# Swaps in an antibody Fv against the ribonuclease P protein component

The target was the ribonuclease P protein component from Alphaproteobacteria.

Target sequence: MSVRQPPVIQAPLIDRLTVRHQFLHVAQGRKASGRFVLLQANHPADVSGQSRSRIRFGLTASKKVGNAVTRNRARRRLRAAMLSLLPLHGRPGMDYVAVARTASVTADWTALLDELTALFLRLSSKSAHPTEPSPNAQA

Starting Fv, numbered sequentially along each chain: VH: QVQLVQSGAEVKKPGASVKVSCKASGYDFLLYSMEWVRQAPRQGLEWMGEIFFLRGSTRLNQKFKDRVTMTRDTSTSTVYMELSSLRSEDTAVYYCARSDLSIPADYWGQGTLVTVSS VL: DIVMTQTPLSLSVTPGQPASISCRSSQSLDESEGVTMLYWYLHKPGQPPQLLIYEASKRFSGVPDRFSGSGSGTDFTLKISRVEAEDVGVYYCMQALQTQLTFGGGTKVEIK

The two are predicted to dock like this:
Amino acid sequence: MSVRQPPVIQAPLIDRLTVRHQFLHVAQGRKASGRFVLLQANHPADVSGQSRSRIRFGLTASKKVGNAVTRNRARRRLRAAMLSLLPLHGRPGMDYVAVARTASVTADWTALLDELTALFLRLSSKSAHPTEPSPNAQA
Amino acid sequence: QVQLVQSGAEVKKPGASVKVSCKASGYDFLLYSMEWVRQAPRQGLEWMGEIFFLRGSTRLNQKFKDRVTMTRDTSTSTVYMELSSLRSEDTAVYYCARSDLSIPADYWGQGTLVTVSS
Amino acid sequence: DIVMTQTPLSLSVTPGQPASISCRSSQSLDESEGVTMLYWYLHKPGQPPQLLIYEASKRFSGVPDRFSGSGSGTDFTLKISRVEAEDVGVYYCMQALQTQLTFGGGTKVEIK
């Protein structure tokens, strides 16, 4: 007679998106725009058996943000912010992309976190219908 | 419906302080920020700063940095702007304005006239 | 800081006629993903300012379709296809590209 153990609940695994088609797929999903960040989210396009407990994220910074040094700074700041917020506000099984805006480079750290938190909460309030447009896509 | 209701007009002496309140209703206060903008007589609009509600972080116009304090009370959905060491050139109408993340100052309060005179 | 320059300083318009207001920024307001961080406000007499246009060309909720915004980079225009008496006031452009928000000097629109 075997004793059945309850499932172990694990913290979400957080990985990076690394290839262009992953970024393009996420860009077709839901969006929430802020002053510092555009936050994008979508279910993964691949079905290769990715765990529902897995969260993946990517970072982008276009030439509009600045030169290479400036873009790298923006990505480093957003990476730190995303890593701190995804365990609390990321949905397991979702892919996210944080797109840097020009103001993100010099944004106050707490203001950046506050905005990004609000963006996650906006996406969660619309998560029941993945085809719904971003709150900032209308008009 | 979004409403921002500000405290009433004030008359102050130079060197005093003023604290203007802005009570928000009709939306989820925590998901937004609040701008403060003023207009002196016969002048344009001048941004003073912004406060985010979740952690109370602020961004201030360098011109006012040493004299302005912005705070919020999340239990009453109220934002405060305090301007100290008042001068006659601080005579203006002071507005609070909500920011919808990427859409700054989408709805405005009615304004608060602050008059600084000896 | 980004400087915002508006022309003309004032307009006197016959009711029902078009009006056009120009705004120029000291640097490009274009952002990633096709967004332009330029906004138009109207300050009517006796009322608080109100948002008309966001992201250079998008009408805010409740704004009549006679208002339209256009432009990118450093040059922007607000057009009123048929000016009405209720359109009287001072129009401001504003940039939100940087942390510091800056307004243009304003354009006063009057009915003649």

All structures and binding effects described here were computed, and none was measured experimentally.

## Trial 1

VH Y32Q/L54K/S57Y/S102Q altered all three VH binding loops. VH Y32 had grazed target R122, L54 had rested on target D114 and T117, S57 had touched target T110 and hydrogen-bonded to D114, and S102 had lain against target S33 and G34. Predicted binding was far weaker. The variant could not be placed reliably, and no single swap could be blamed.

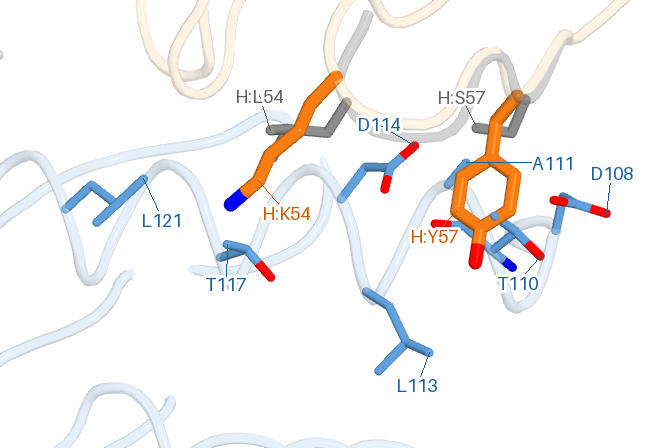
VH S57Y/L54K overlaid on the earlier pose, with old side chains gray, new ones orange and target residues, including T110, D114 and T117, blue. Each close-up shows one of several predicted models, with close polar atoms joined by dashes; only those that persist from model to model count as bonds in the text.

## Trial 2

VL D30Y/Y54V replaced a CDR-L1 aspartate that brushed target K64 and a framework tyrosine with no persistent target contact. The pair ranked far lower than the starting design, and its binding geometry was uncertain. Lost charge near the lysine or disturbed framework support could have contributed.

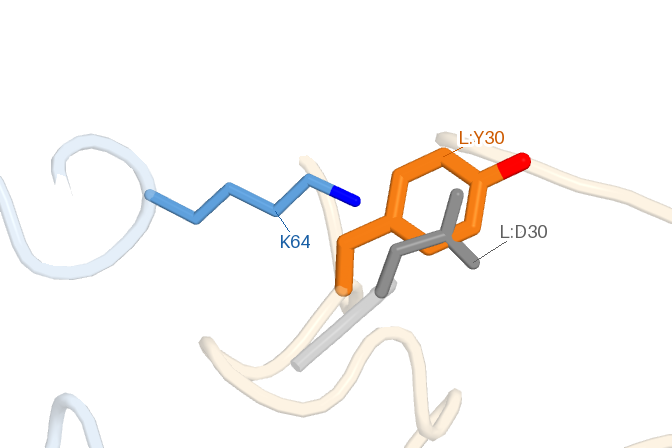
VL D30Y beside target K64.

## Trial 3

VL E33G removed a CDR-L1 side chain that lay against target L38. The predicted effect was strongly negative, and no dependable complex emerged. Glycine probably sacrificed that packing and loosened the loop.

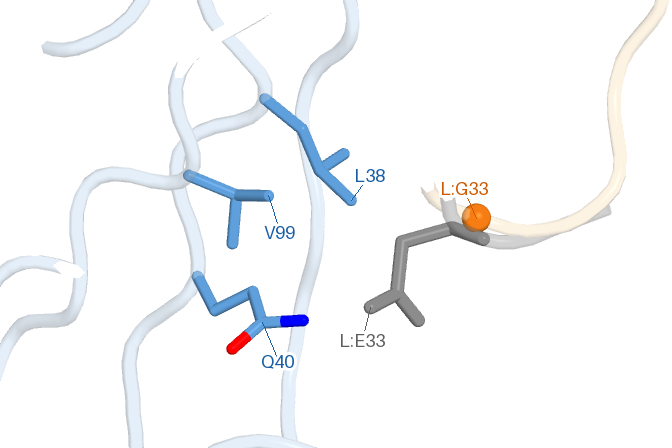
VL E33G with target L38, Q40 and V99.

## Trial 4

VH F52G removed a CDR-H2 ring that contacted target F36, A111 and D114. The variant greatly underperformed the starting design in silico and found no well-defined placement. In this sequence background, the neighbouring residues apparently could not compensate for the missing ring.

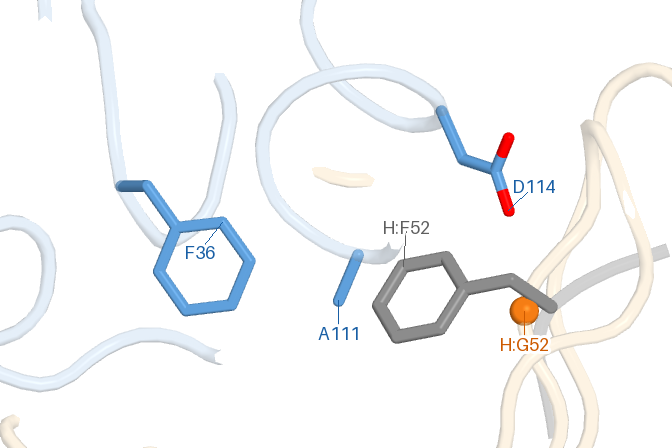
VH F52G overlaid on the earlier pose, with target F36, A111 and D114.

## Trial 5

VL L97R changed a CDR-L3 leucine that touched target T102. Predicted binding was far stronger, making this the best design so far. Arginine retained the packing and added hydrogen bonds to target T102 and the backbone of target K64, while VL V35 gained contact with target R101. A long hydrogen-bond donor probably suited this polar patch better than a purely nonpolar side chain.

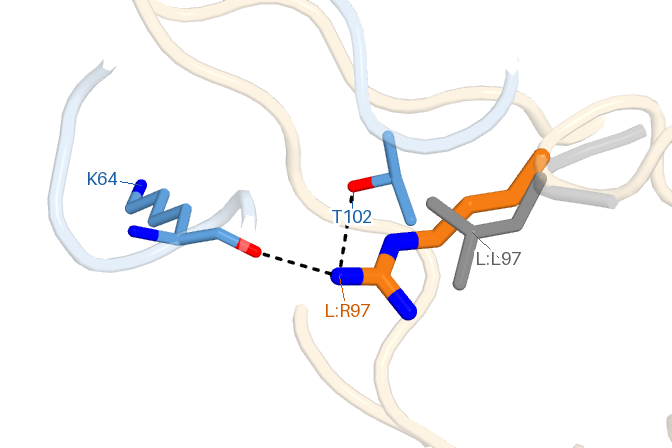
VL L97R with target K64 and T102.

## Trial 6

VH F52G/L54I was made in the design carrying VL R97. There, VH F52 contacted target A111, D114 and E115, and VH L54 touched target T117. The pair ranked higher and was carried forward.

VH G52 made only marginal contact, but neighbouring F53 now packed against target D114, E115 and A118, and the VH I54 backbone hydrogen-bonded to D114. Salt bridges from VH E35 and E50 to target R35 were lost. CDR-H2 seemed to have resettled against the target helix. The contrast with trial 4 could have arisen from VH I54, VL R97 or both.

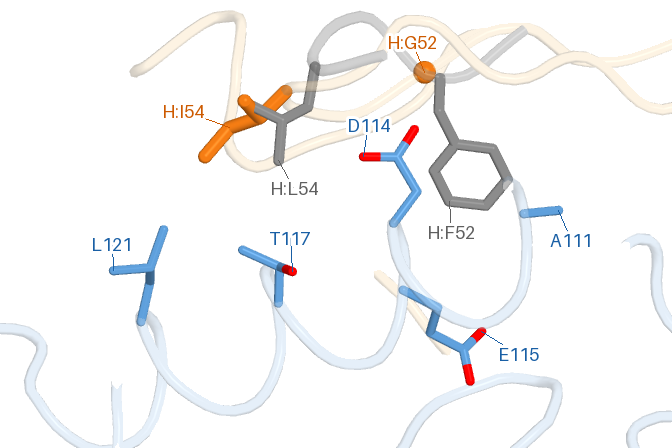
VH F52G/L54I with target A111, D114, E115, T117 and L121.

## Trial 7

VH F53H/S102L was combined with VL S32Q/R97H. VH F53 had covered target D114, E115 and A118, and VH S102 had hydrogen-bonded to target S33. VL S32 had bonded through its backbone to target R101, while VL R97 linked target K64 and T102. The combination was predicted to impair binding severely.

The Fv shifted, VH H53 had no lasting contact, and two CDR-H2 backbone bonds to target D114 disappeared. The other three new residues still touched the target but lacked their predecessors' hydrogen bonds. The penalty may have reflected several of these losses.

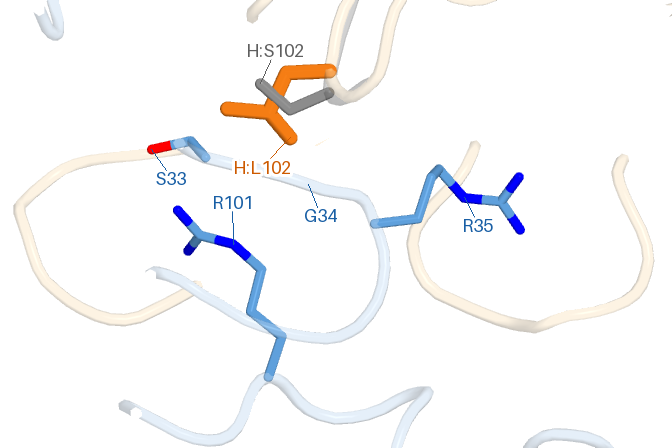
VH S102L with target S33, G34, R35 and R101.

## Trial 8

VH F53Y/T58I was combined with VL T36I/Q98D. VH F53 had lain along target D114, E115 and A118, the VL Q98 backbone had bonded to target R35, and neither threonine had made regular contact. The predicted effect was positive, and all four swaps entered the best design so far.

VH Y53 kept the ring contacts and added a backbone hydrogen bond to target D114. VL D98 only skimmed target A103, and both isoleucines stayed off the interface. Target R35 regained its salt bridges with VH E35 and E50 and bonded to the VH L101 backbone, although VH R55 lost its salt bridge to target D114. Better coordination of R35 may have helped, but no swap was tested alone.

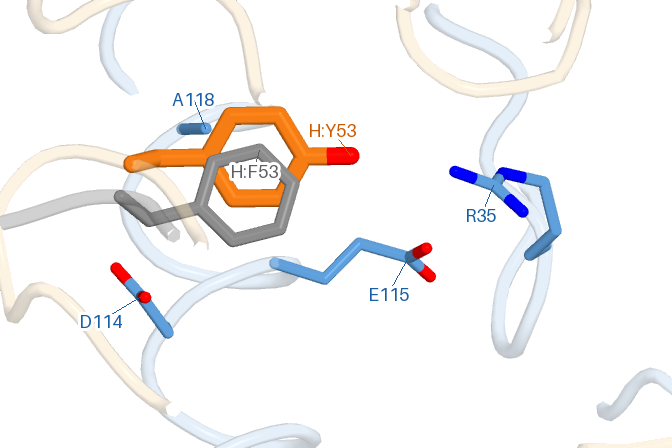
VH F53Y with target R35, D114, E115 and A118.

## Trial 9

VL S32Y enlarged a CDR-L1 residue whose backbone bonded to target R101. Predicted binding was essentially unchanged, and serine was retained. Tyrosine reached target L38, S62 and V99, and salt bridges formed from VL D30 to target K64 and from VL E33 to target K31. Lost backbone bonds to target R101 and K64 plausibly offset these gains.

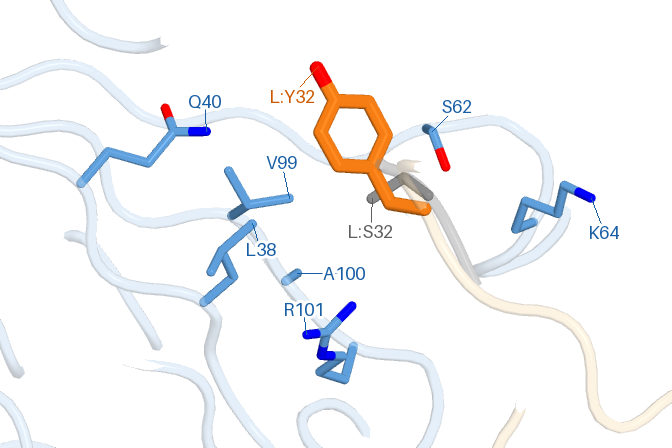
VL S32Y with target L38, S62, K64, V99 and R101.

## Trial 10

VH E50Y/D100N/L101N was joined by VL R59L. VH E50 and D100 had formed salt bridges with target R35 and R122, respectively. VH L101 had touched target L119 and R122 and bonded to R35, whereas VL R59 had no consistent contact. The variant ranked far lower than the best design so far.

The Fv moved and both salt bridges vanished, although VH Y50 still touched target R35. VH N101 retained only the contact with target L119. Removing two acids that faced arginines was a likely cause, inseparable here from the other swaps.

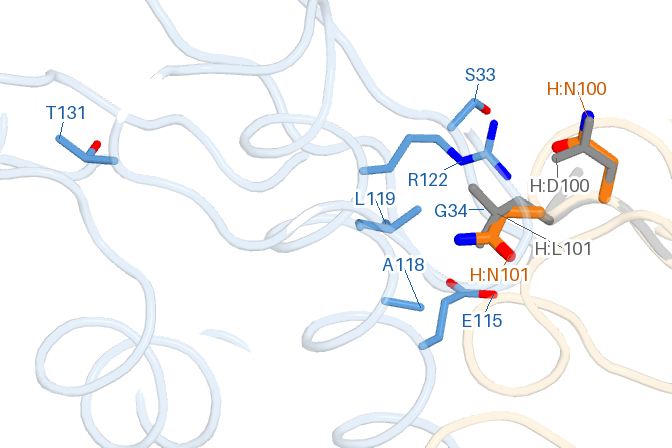
VH D100N/L101N with target S33, G34, A118, L119 and R122.

## Trial 11

VH Y32E replaced a CDR-H1 ring that leaned on target R122. The swap underperformed in silico. Glutamate formed a salt bridge with that arginine, but backbone bonds from VH L31 to target R122 and from VH Y53 to target D114 were lost. The charge pair apparently did not repay the lost ring packing and hydrogen bonds.

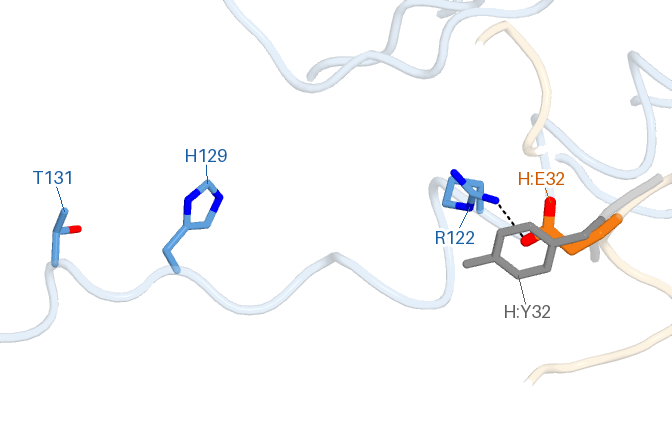
VH Y32E with target R122, H129 and T131.

## Trial 12

VH S102F changed a CDR-H3 serine that nestled against target S33 and G34, bonding to S33 through both backbone and hydroxyl. Predicted binding was weaker. Phenylalanine merely touched target S33, and the VH L101 backbone lost its bond to target R35. This close approach to the target backbone probably favored a small, polar side chain.

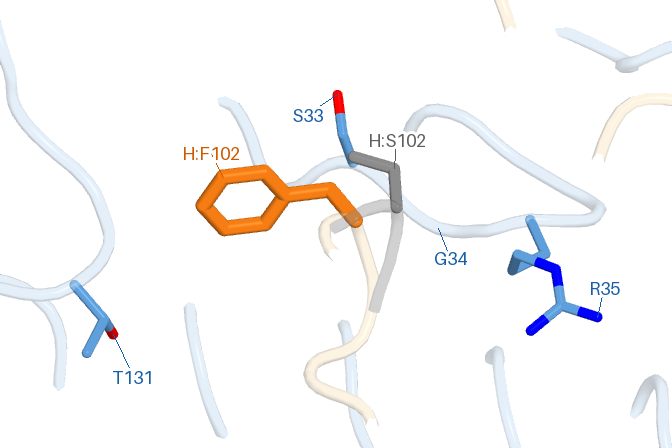
VH S102F with target S33, G34, R35 and T131.

## Trial 13

VH D28F/Y32F/G56V/R59Y spanned CDR-H1 and CDR-H2. VH D28 had no stable contact, Y32 touched target R122, and the G56 backbone bonded to target D114. VH R59 rested on target F36 and A111, near the like-charged R35. The predicted effect was large and negative.

VH Y59 bonded to the backbones of target T106 and D108, and VH V56 kept its backbone bond. However, VH F32 left target R122, VH Y53 and I54 lost their bonds to target D114, and VH E35 lost its bridge to target R35. These losses may have outweighed any relief of charge repulsion.

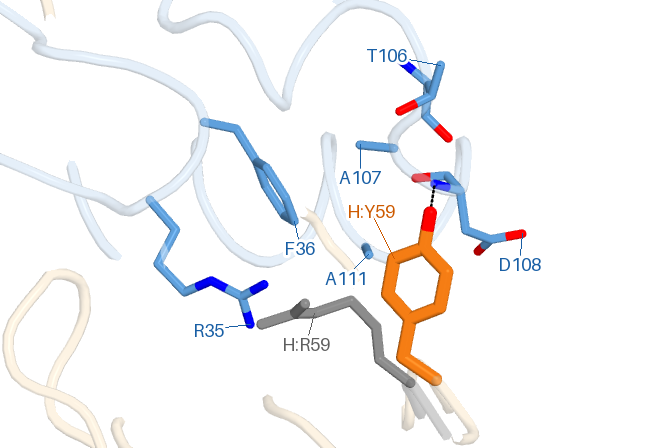
VH R59Y with target R35, F36, T106, A107, D108 and A111.

## Trial 14

VL E33D shortened the acidic side chain lying against target L38. It ranked about level with the best design so far and was not adopted. Aspartate kept that contact and added a salt bridge to target R101, but VL E31 and S32 lost backbone bonds to the target. Unlike glycine, the shorter acid seemed an adequate substitute.

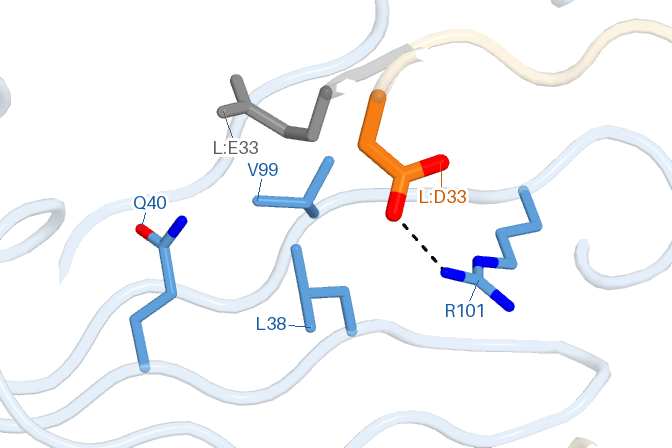
VL E33D with target L38, Q40, V99 and R101.

## Trial 15

VH R55L was paired with VL E33D. The CDR-H2 arginine had contacted target L113 and D114 and hydrogen-bonded to T117, while the glutamate had touched target L38. The predicted effect was neutral, and neither swap was kept. VH L55 preserved the backbone bond to target D114 and reached T110, but lost the T117 bond. VL D33 behaved much as in trial 14, suggesting that the charge at VH 55 was dispensable.

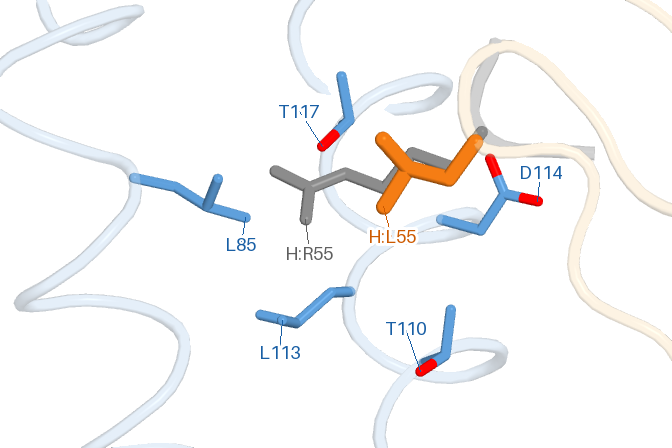
VH R55L with target L85, T110, L113, D114 and T117.

## Final design and target preferences

The best design overall came from trial 8 and ranked far higher than the start. It carried VH F52G/F53Y/L54I/T58I and VL T36I/L97R/Q98D.

Final sequence: VH: QVQLVQSGAEVKKPGASVKVSCKASGYDFLLYSMEWVRQAPRQGLEWMGEIGYIRGSIRLNQKFKDRVTMTRDTSTSTVYMELSSLRSEDTAVYYCARSDLSIPADYWGQGTLVTVSS VL: DIVMTQTPLSLSVTPGQPASISCRSSQSLDESEGVIMLYWYLHKPGQPPQLLIYEASKRFSGVPDRFSGSGSGTDFTLKISRVEAEDVGVYYCMQARDTQLTFGGGTKVEIK

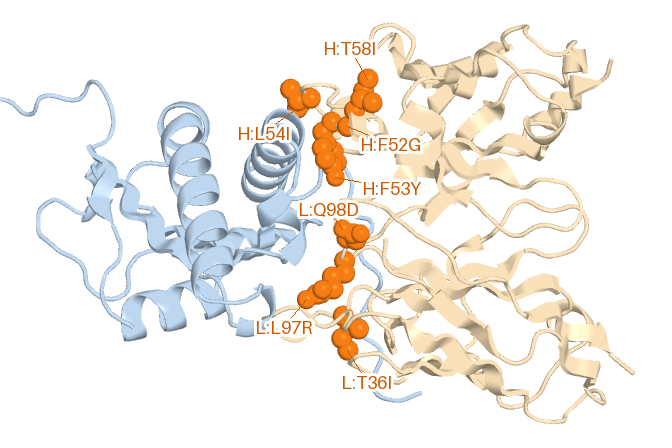
The final complex, with the target pale blue, the Fv pale orange and side chains that differ from the start as orange spheres.

The predictions most clearly favored arginine at VL 97, hydrogen-bonding to target K64 and T102. Single swaps also supported a small hydroxyl side chain at VH 102 against target S33, tyrosine at VH 32 against target R122, and either acid at VL 33 against target L38.

Combined swaps gave less direct support for acids at VH 35 and 50 facing target R35, an acid at VH 100 facing target R122, and leucine at VH 101 beside target L119. They also favored tyrosine or phenylalanine at VH 53, with the CDR-H2 backbone hydrogen-bonded around target D114. VL 32 tolerated tyrosine, and VH 55 tolerated leucine.

The predictions argued against bulk at VH 102, glycine at VL 33, and glycine at VH 52 without its accompanying swaps. New salt bridges brought no predicted gain when they came at the cost of the backbone hydrogen bonds made by CDR-H1, CDR-H2 or CDR-L1.